# Mutating a minibinder against a heparin-sulfate lyase domain

The binder covers a mostly helical surface on a bacterial heparin-sulfate lyase N-terminal domain-containing protein, where nonpolar side chains lie among charged ones. None of these binders has been made or tested; the structures and binding effects are all predictions.

Target sequence: MGIIFFQLTEIKFESENTMNLQKIENYQLKFYQQDWLSGYLEKHSKLLEPLFERTYFLLKDQIIYNDAMDMEACSIPYSLKEYTWNRYPGDDPEWLFMLSRQSFLLDLSQAYALTKEKCYLQKWRSLLLDFIQEEGEPNSTNRNVWRPLDVGIRVMNWLKSLTYISIADYKQLGIDKVLRNALLVHLEYLERSYIDKYRLSNWGVLVTGGMAAMDLFLPELVNRVN

Starting binder, 88 residues: SDEEENREQVEALNRVMDRLRELFPDNEEMREILDSFPFEEGMDFSEDQAELSFRLYEFFRENRRELNEALRTDAGVEFAFEFLWLFR

The predicted pose of the binder on its target:
Amino acid sequence: MGIIFFQLTEIKFESENTMNLQKIENYQLKFYQQDWLSGYLEKHSKLLEPLFERTYFLLKDQIIYNDAMDMEACSIPYSLKEYTWNRYPGDDPEWLFMLSRQSFLLDLSQAYALTKEKCYLQKWRSLLLDFIQEEGEPNSTNRNVWRPLDVGIRVMNWLKSLTYISIADYKQLGIDKVLRNALLVHLEYLERSYIDKYRLSNWGVLVTGGMAAMDLFLPELVNRVN
Amino acid sequence: SDEEENREQVEALNRVMDRLRELFPDNEEMREILDSFPFEEGMDFSEDQAELSFRLYEFFRENRRELNEALRTDAGVEFAFEFLWLFR
Repeated sequence: MGIIFFQLTEIKFESENTMNLQKIENYQLKFYQQDWLSGYLEKHSKLLEPLFERTYFLLKDQIIYNDAMDMEACSIPYSLKEYTWNRYPGDDPEWLFMLSRQSFLLDLSQAYALTKEKCYLQKWRSLLLDFIQEEGEPNSTNRNVWRPLDVGIRVMNWLKSLTYISIADYKQLGIDKVLRNALLVHLEYLERSYIDKYRLSNWGVLVTGGMAAMDLFLPELVNRVN
Repeated sequence: SDEEENREQVEALNRVMDRLRELFPDNEEMREILDSFPFEEGMDFSEDQAELSFRLYEFFRENRRELNEALRTDAGVEFAFEFLWLFR
């Protein structure tokens, strides 16, 4: 990310930050008190044990895939300290594609919302910042981390995870400028990566879906890229 | 499970479409977009969903002021989150 983009983003963010934070806060108030989270728990209660198993390992910087669809047999936790963000076990690059979608951030934020245990929020912050520091810019060595499909999904998981974190907690994390800058990098990347052949495919759904989601939640980012 | 996921996706898409009709009731372009996509249970709608997503992306970019006004309402906030959760 260039210094010019950071400076423009910082100026624009301050002029519009209050309105965007209010949108998130209004959703959180409705969601936490009555609505979606309670219904989600009753409708999807079988998802809670796998969620807390995944986050138990995440608190130890370990990844498991206990939904079985893609990994099937991996009962062994894989260490993020060993593999980091751009490596995968054995010959399975799909493991890395799944990691790069970062559903684990959504997991941590949901565990935080359900328990109010700060350890989940602290881990959410540390993993997010570590990824941004290590692989937060697309380049010639991390193409497997920056497949446009996975980038679209990642942006939406970042935004979804924010809906489980109160504005007061978010402000105390001290990451707003870093995260907004990372979202700008993601938006610019999605915009230049979109090609017409995606228009009628799942890649099109997720790339344009990610960009549209940023239009809805962070409209100041969209204006800056153009 | 696949049939349940299809039904849930169709319901979510139609809720989002209904919300957009509510938010942009007098916008001819939005009406034309939404009338192009009758999502029904049992359909293979992957191409239609991709086209809708692209058209909405363009609409939001070309109609920033109207979108921003819609997003100041409770219905607009609900739409934004319903839209976000279309994507699993």

Each mutant is built on and compared with the template, the best design up to that point. Mutated residues always belong to the binder, which meets the target through its third, fourth and fifth helices and its tail.

## Tyrosine in place of Glu51, histidine in place of Phe54, tryptophan in place of Leu67, proline in place of Trp85

Glu51 forms a salt bridge with target Arg199, and Phe54 lies against target Tyr194, Arg199 and Thr208. Leu67 touches the target's Leu216, and Trp85 its Leu106, Lys160 and Tyr164. The mutant ranks far lower, with no reliable pose. Losing the charge pair and putting proline in a helix are both plausible causes.

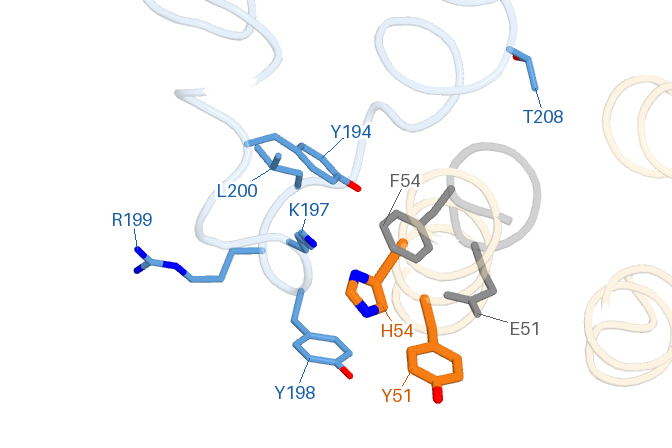
Histidine in place of Phe54 and tyrosine in place of Glu51 near target Tyr194, Arg199 and Thr208, with old side chains gray, new ones orange and the target blue. The close-ups each come from a single predicted structure, whose polar contacts are dashed; the text goes by what most predictions agree on, which may be fewer bonds.

## Phenylalanine in place of Glu51 and Leu71, serine in place of Glu78, asparagine in place of Phe87

Glu51 pairs with target Arg199, Leu71 meets target Leu216, and Glu78 has no stable partner. In the tail, Phe87 rests on the target's Met156, Val205, Leu206 and Gly209, its backbone hydrogen-bonded to Lys160. By the model, this mutant is far less likely to bind. Its placement is uncertain, but asparagine seems a poor match for that greasy patch.

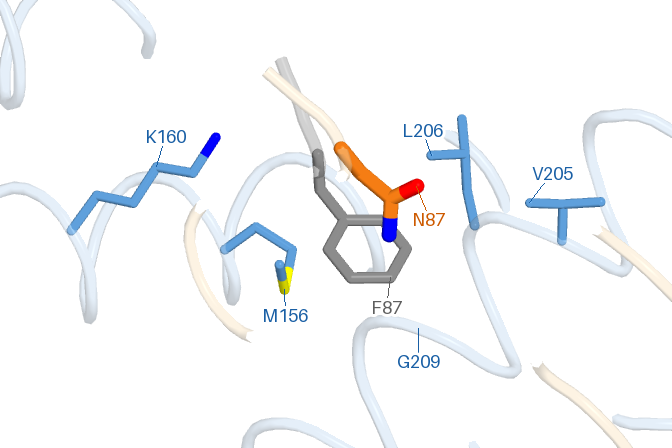
Asparagine in place of Phe87, with target Met156, Val205 and Leu206.

## Threonine in place of Ala80

Ala80, in the fifth helix, sits against target Leu216 and Phe217. The mutation is expected to hurt. Threonine keeps both neighbors, while binder Arg61 loses target Val222. A branched, polar side chain probably fits this nonpolar spot less well, and it is also a poorer helix former.

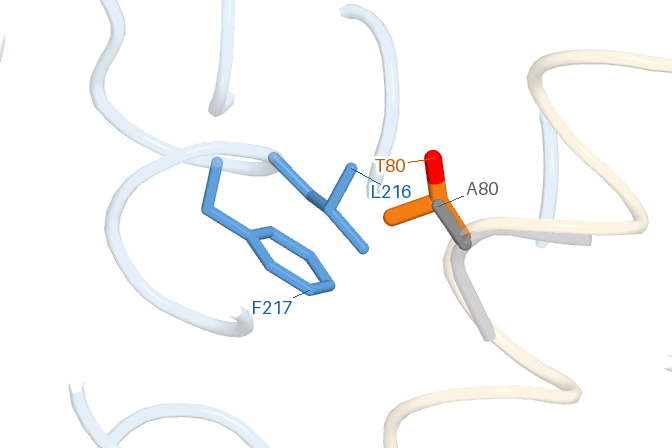
Threonine in place of Ala80, beside target Leu216 and Phe217.

## Asparagine in place of Glu51, tryptophan in place of Phe60, valine in place of Ala80, isoleucine in place of Phe87

Phe60 covers target Ala212, Asp215 and Leu216; the others contact the target's Arg199 (Glu51), Leu216 and Phe217 (Ala80), and the Met156 patch (Phe87). This combination ranks far below the template. The model cannot place it confidently, so crowding at positions 60 and 80 is only a guess.

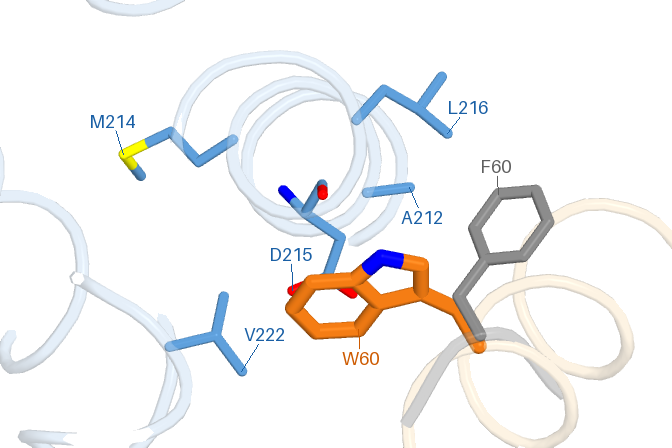
Tryptophan in place of Phe60, overlaid on the template's pose near target Ala212, Asp215 and Leu216.

## Arginine in place of Phe60

Here only the ring over target Ala212, Asp215 and Leu216 changes. The mutant ranks lower. Arginine gains a salt bridge to Asp215 but leaves Leu216, and binder Ser53 loses its hydrogen bonds to the target backbone. An exposed charge pair apparently cannot repay the lost nonpolar packing.

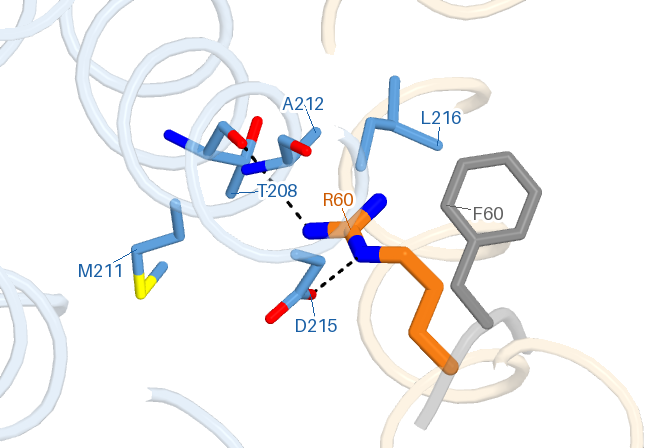
Arginine in place of Phe60, with target Ala212, Asp215 and Leu216.

## Glycine in place of Ser1, valine in place of Phe54, leucine in place of Phe83, phenylalanine in place of Trp85

Ser1 makes no lasting contact. On the target, Phe54 touches Tyr194, Arg199 and Thr208; Phe83 touches Ala212, Ala213 and Leu216; and Trp85 touches Leu106, Lys160 and Tyr164. Predicted binding becomes far less likely. Val54 keeps only Arg199 and Leu83 only Leu216, while Phe85 meets Tyr32, Lys160 and Thr163. The smaller residues at 54 and 83 may leave the interface underfilled.

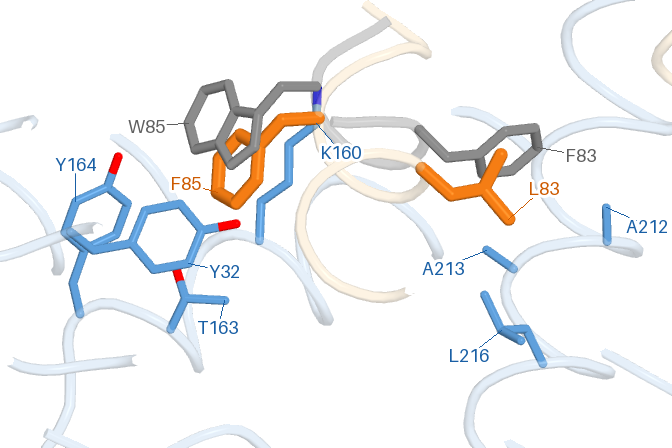
Phenylalanine in place of Trp85 and leucine in place of Phe83, with target Tyr32, Lys160 and Leu216.

## Leucine in place of Ala50, histidine in place of Arg64, tyrosine in place of Trp85, glutamine in place of Arg88

Ala50 contacts target Leu200, and Trp85 lies by target Lys160 and Tyr164. Arg64 and Arg88 merely graze the target's Asn223 and Lys160, respectively. Together the mutations are expected to hurt badly. Yet His64 hydrogen-bonds to target Asn223, Tyr85 does so to Thr163 and Tyr164, and Leu50 adds Arg199 and Val205. Binder Ser53 loses its bonds to the target backbone, perhaps because leucine props the third helix away.

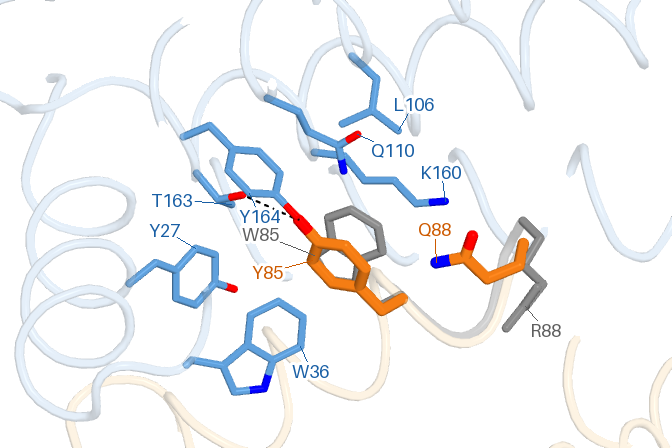
Tyrosine in place of Trp85 and glutamine in place of Arg88, near target Lys160, Thr163 and Tyr164.

## Arginine in place of Glu51 and Tyr57, lysine in place of Arg64, leucine in place of Phe83

Glu51 pairs with the target's Arg199, Tyr57 leans on its Met211, Arg64 brushes its Asn223, and Phe83 covers its Ala212, Ala213 and Leu216. The result ranks much lower. Arg57 reaches target Thr208 and Met211, but the other new residues make only glancing contact. Repulsion between Arg51 and target Arg199 could contribute, as could thinner packing at 83.

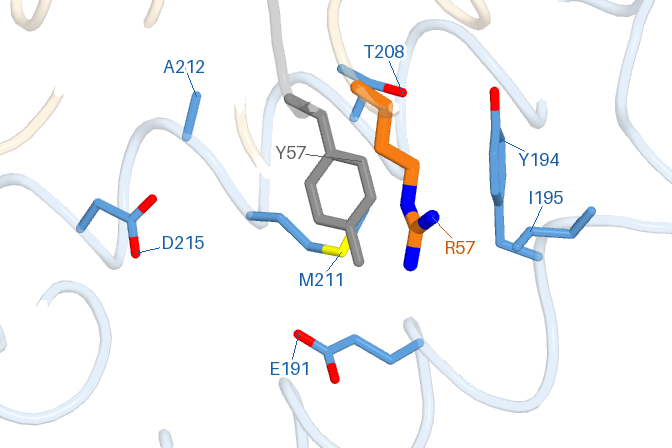
Arginine in place of Tyr57, with target Thr208 and Met211.

## Glutamine in place of Glu51 and Asp74, glutamate in place of Arg64, alanine in place of Leu84

Leu84 nestles among target Met156, Leu159, Lys160 and Phe217, and Glu51 bridges to target Arg199. Arg64 hardly reaches the target, and Asp74 has no regular partner. The model finds this mutant much less likely to bind and gives no dependable pose. Alanine would presumably leave a hollow where the leucine sits.

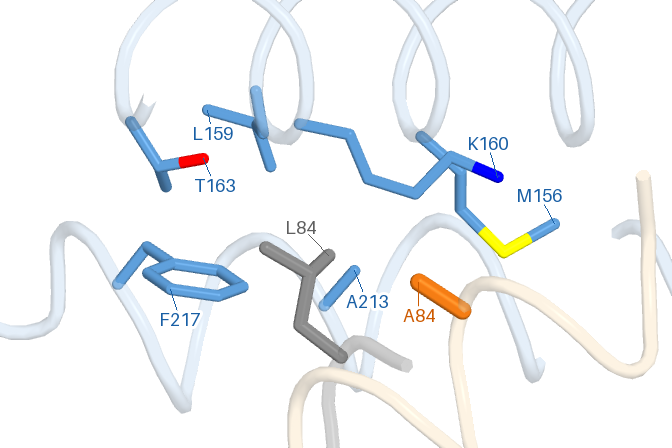
Alanine in place of Leu84, among target Met156, Leu159, Lys160 and Phe217.

## Threonine in place of Ser53, leucine in place of Phe54, glutamate in place of Asp74, proline in place of Trp85

Ser53 hydrogen-bonds to target Thr208 and the backbone of Val205 and Gly209. Phe54 and Trp85 lie against target Tyr194 and Tyr164, respectively, among others, while Asp74 is free. This mutant falls far down the ranking. Thr53 simply rests on Thr208, Leu54 retains only Arg199, and Pro85 loses contact. Giving up both aromatic rings may be the main cost.

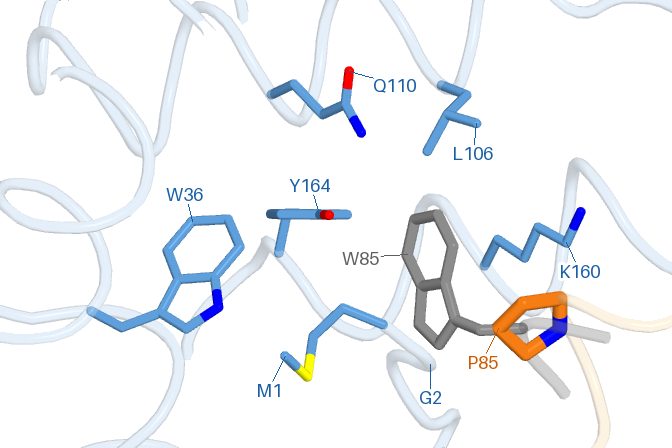
Proline in place of Trp85, with target Leu106, Lys160 and Tyr164.

## Methionine in place of Glu47, glutamate in place of Ala80, isoleucine in place of Phe81, glutamine in place of Trp85

Glu47 touches the target's Leu200, Ala80 its Leu216 and Phe217, Phe81 its Tyr27, Thr163 and Phe217, and Trp85 its Lys160 region. A large loss in binding is predicted. The binder shifts, and none of the new residues holds a contact. Burying a charge at 80 would be costly, which may explain the move.

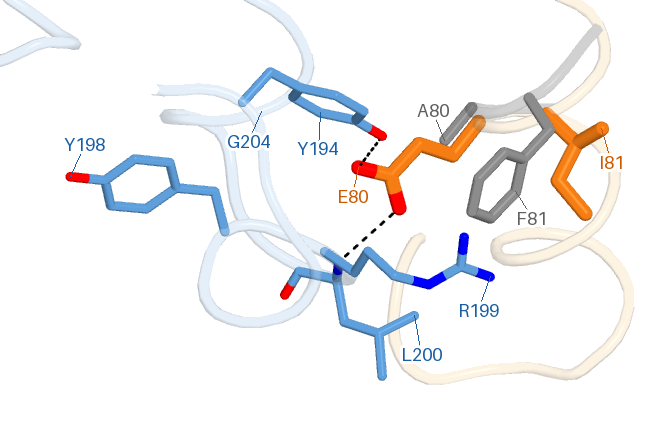
Isoleucine in place of Phe81 and glutamate in place of Ala80, with the old binder overlaid on the new pose and target Tyr194, Arg199 and Leu200 drawn.

## Leucine in place of Glu8, phenylalanine in place of Tyr57, glutamine in place of Phe60 and Phe87

Glu8 has no steady partner. Tyr57 meets target Met211, Phe60 target Leu216 and its neighbors, and Phe87 the target's Met156 patch. The mutant ranks far lower, and no trustworthy pose emerges. Glutamines are probably too polar to stand in for these rings.

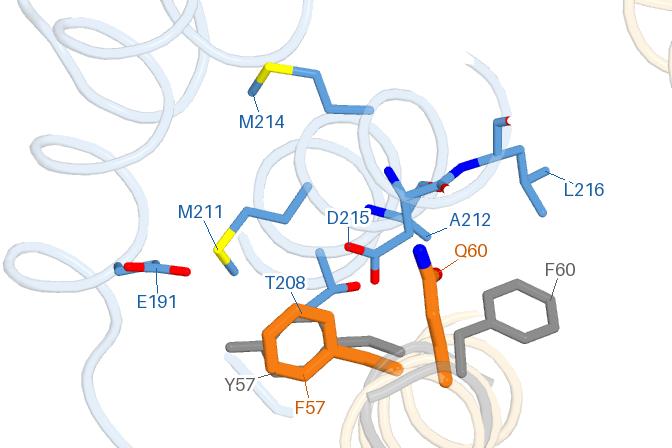
Glutamine in place of Phe60 and phenylalanine in place of Tyr57, overlaid on the template's pose near target Met211, Asp215 and Leu216.

## Leucine in place of Phe81

Phe81 touches target Tyr27, Thr163 and Phe217. The ranking is essentially unchanged, so the template stays. Leucine settles against target Ile24 and Tyr27, suggesting that another sizable nonpolar residue can serve here. Binder Ser53 also trades some hydrogen bonding for packing, at no evident net cost.

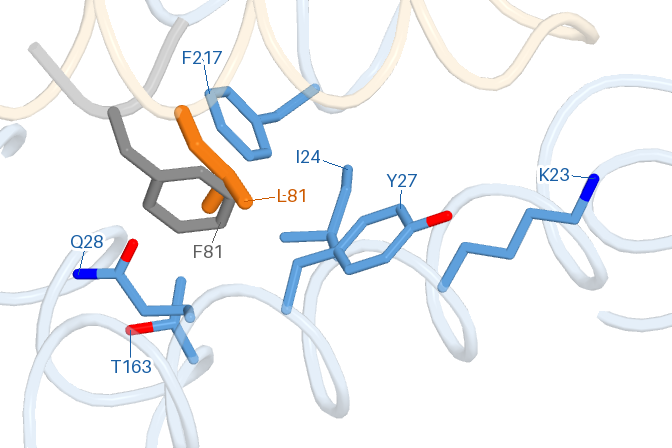
Leucine in place of Phe81, with target Ile24, Tyr27 and Phe217.

## Glutamine in place of Arg55, arginine in place of Tyr57, isoleucine in place of Ala80, tyrosine in place of Phe83

Arg55 skims target Arg199, Tyr57 rests on target Met211, and Ala80 and Phe83 share target Leu216. Binding is far less likely by the model, which settles on no clear pose. Extra bulk at 80 and a hydroxyl at 83 may suit this nonpolar stretch poorly.

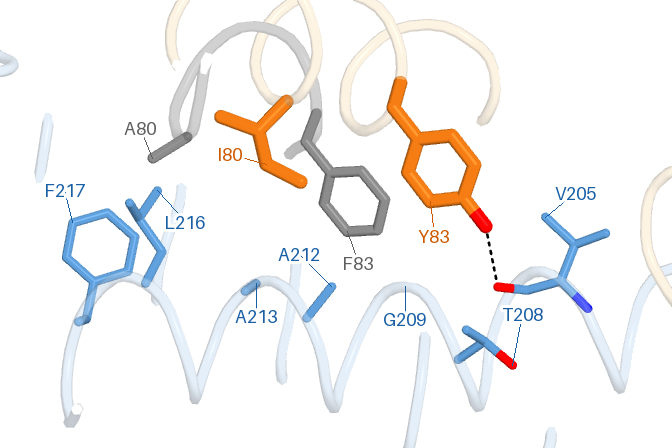
Tyrosine in place of Phe83 and isoleucine in place of Ala80, near target Ala212, Leu216 and Phe217.

## Phenylalanine in place of Gln49

Gln49, in the third helix, lies against target Val205. This mutant ranks higher and becomes the template. Phenylalanine keeps the same partner, though binder Phe83 loses target Ala213. The ring likely covers the nonpolar valine better than an amide does.

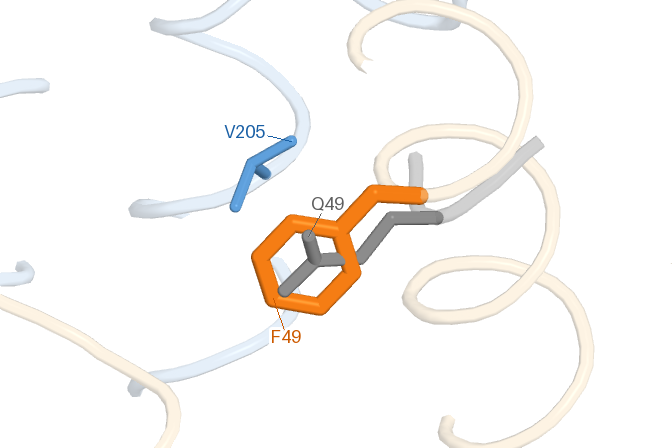
Phenylalanine in place of Gln49, beside target Val205.

## Threonine in place of Pro38 and Ser53, lysine in place of Glu78, phenylalanine in place of Trp85

In the new template, Pro38 has no stable contact, Ser53 hydrogen-bonds to target Val205, Thr208 and Gly209, and Glu78 pairs with target Lys30. Trp85 touches the target's Trp36, Leu106, Lys160 and Tyr164. These mutations are expected to help, and all carry forward.

Thr53 now presses against the target's Val205 and Thr208, Lys78 against Tyr27, and Phe85 against Tyr32 and Lys160. Binder Phe81 adds target Ile24 and Gln28. Better packing may outweigh the lost polar bonds, but no single mutation can be credited. Thr53 and Phe85 each also appear in a much lower-ranked mutant, both of which shrink Phe54.

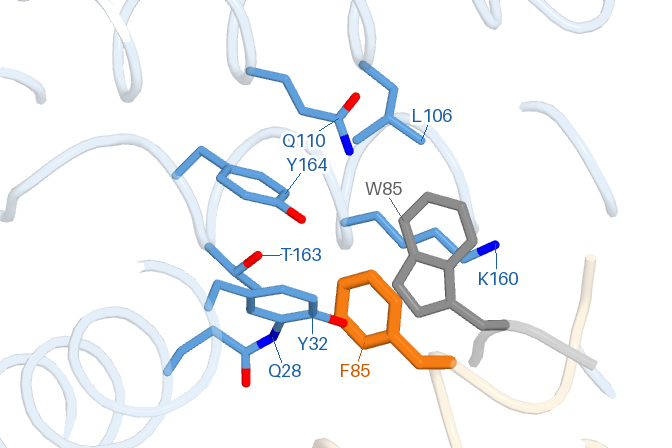
Phenylalanine in place of Trp85, with target Tyr32, Lys160 and Tyr164.

## The resulting design

The best design is this last mutant, carrying Thr38, Phe49, Thr53, Lys78 and Phe85. It ranks far above the start, with a confidently predicted interface.

Final sequence: SDEEENREQVEALNRVMDRLRELFPDNEEMREILDSFTFEEGMDFSEDFAELTFRLYEFFRENRRELNEALRTDAGVKFAFEFLFLFR

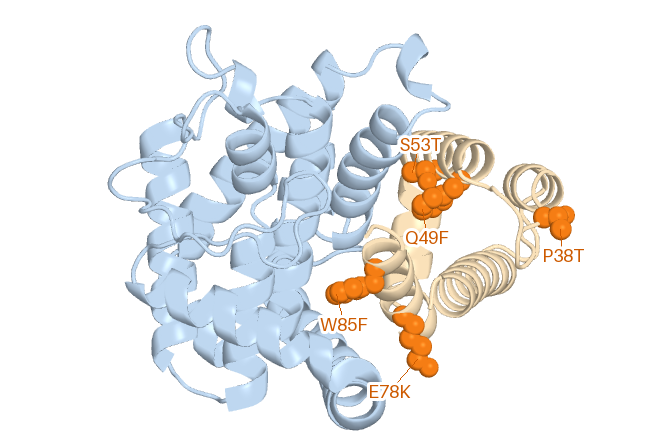
The final complex, with the target pale blue, the binder pale orange and the mutated side chains as orange spheres.

## What this target wants from a binder

The predictions favor broad nonpolar coverage. Single mutations give the clearest guidance: phenylalanine at binder position 49 against target Val205, phenylalanine over arginine at 60 beside target Leu216, and a small alanine at 80 against target Leu216 and Phe217. Position 81 accepts phenylalanine or leucine.

Combined mutations suggest, less firmly, keeping the binder's rings at 54, 57, 83 and 87, leucine at 84, and glutamate at 51 opposite target Arg199. Serine or threonine can serve at 53, and tryptophan or phenylalanine at 85. In the final model, further salt bridges join binder Arg61 to target Glu191 and Asp215, Arg64 to Asp215, and Asp74 to Lys23.

The predictions argue against larger residues at 80, proline at 85, and smaller or polar replacements for the central rings. A new hydrogen bond or salt bridge is not, by itself, a sign of better predicted binding.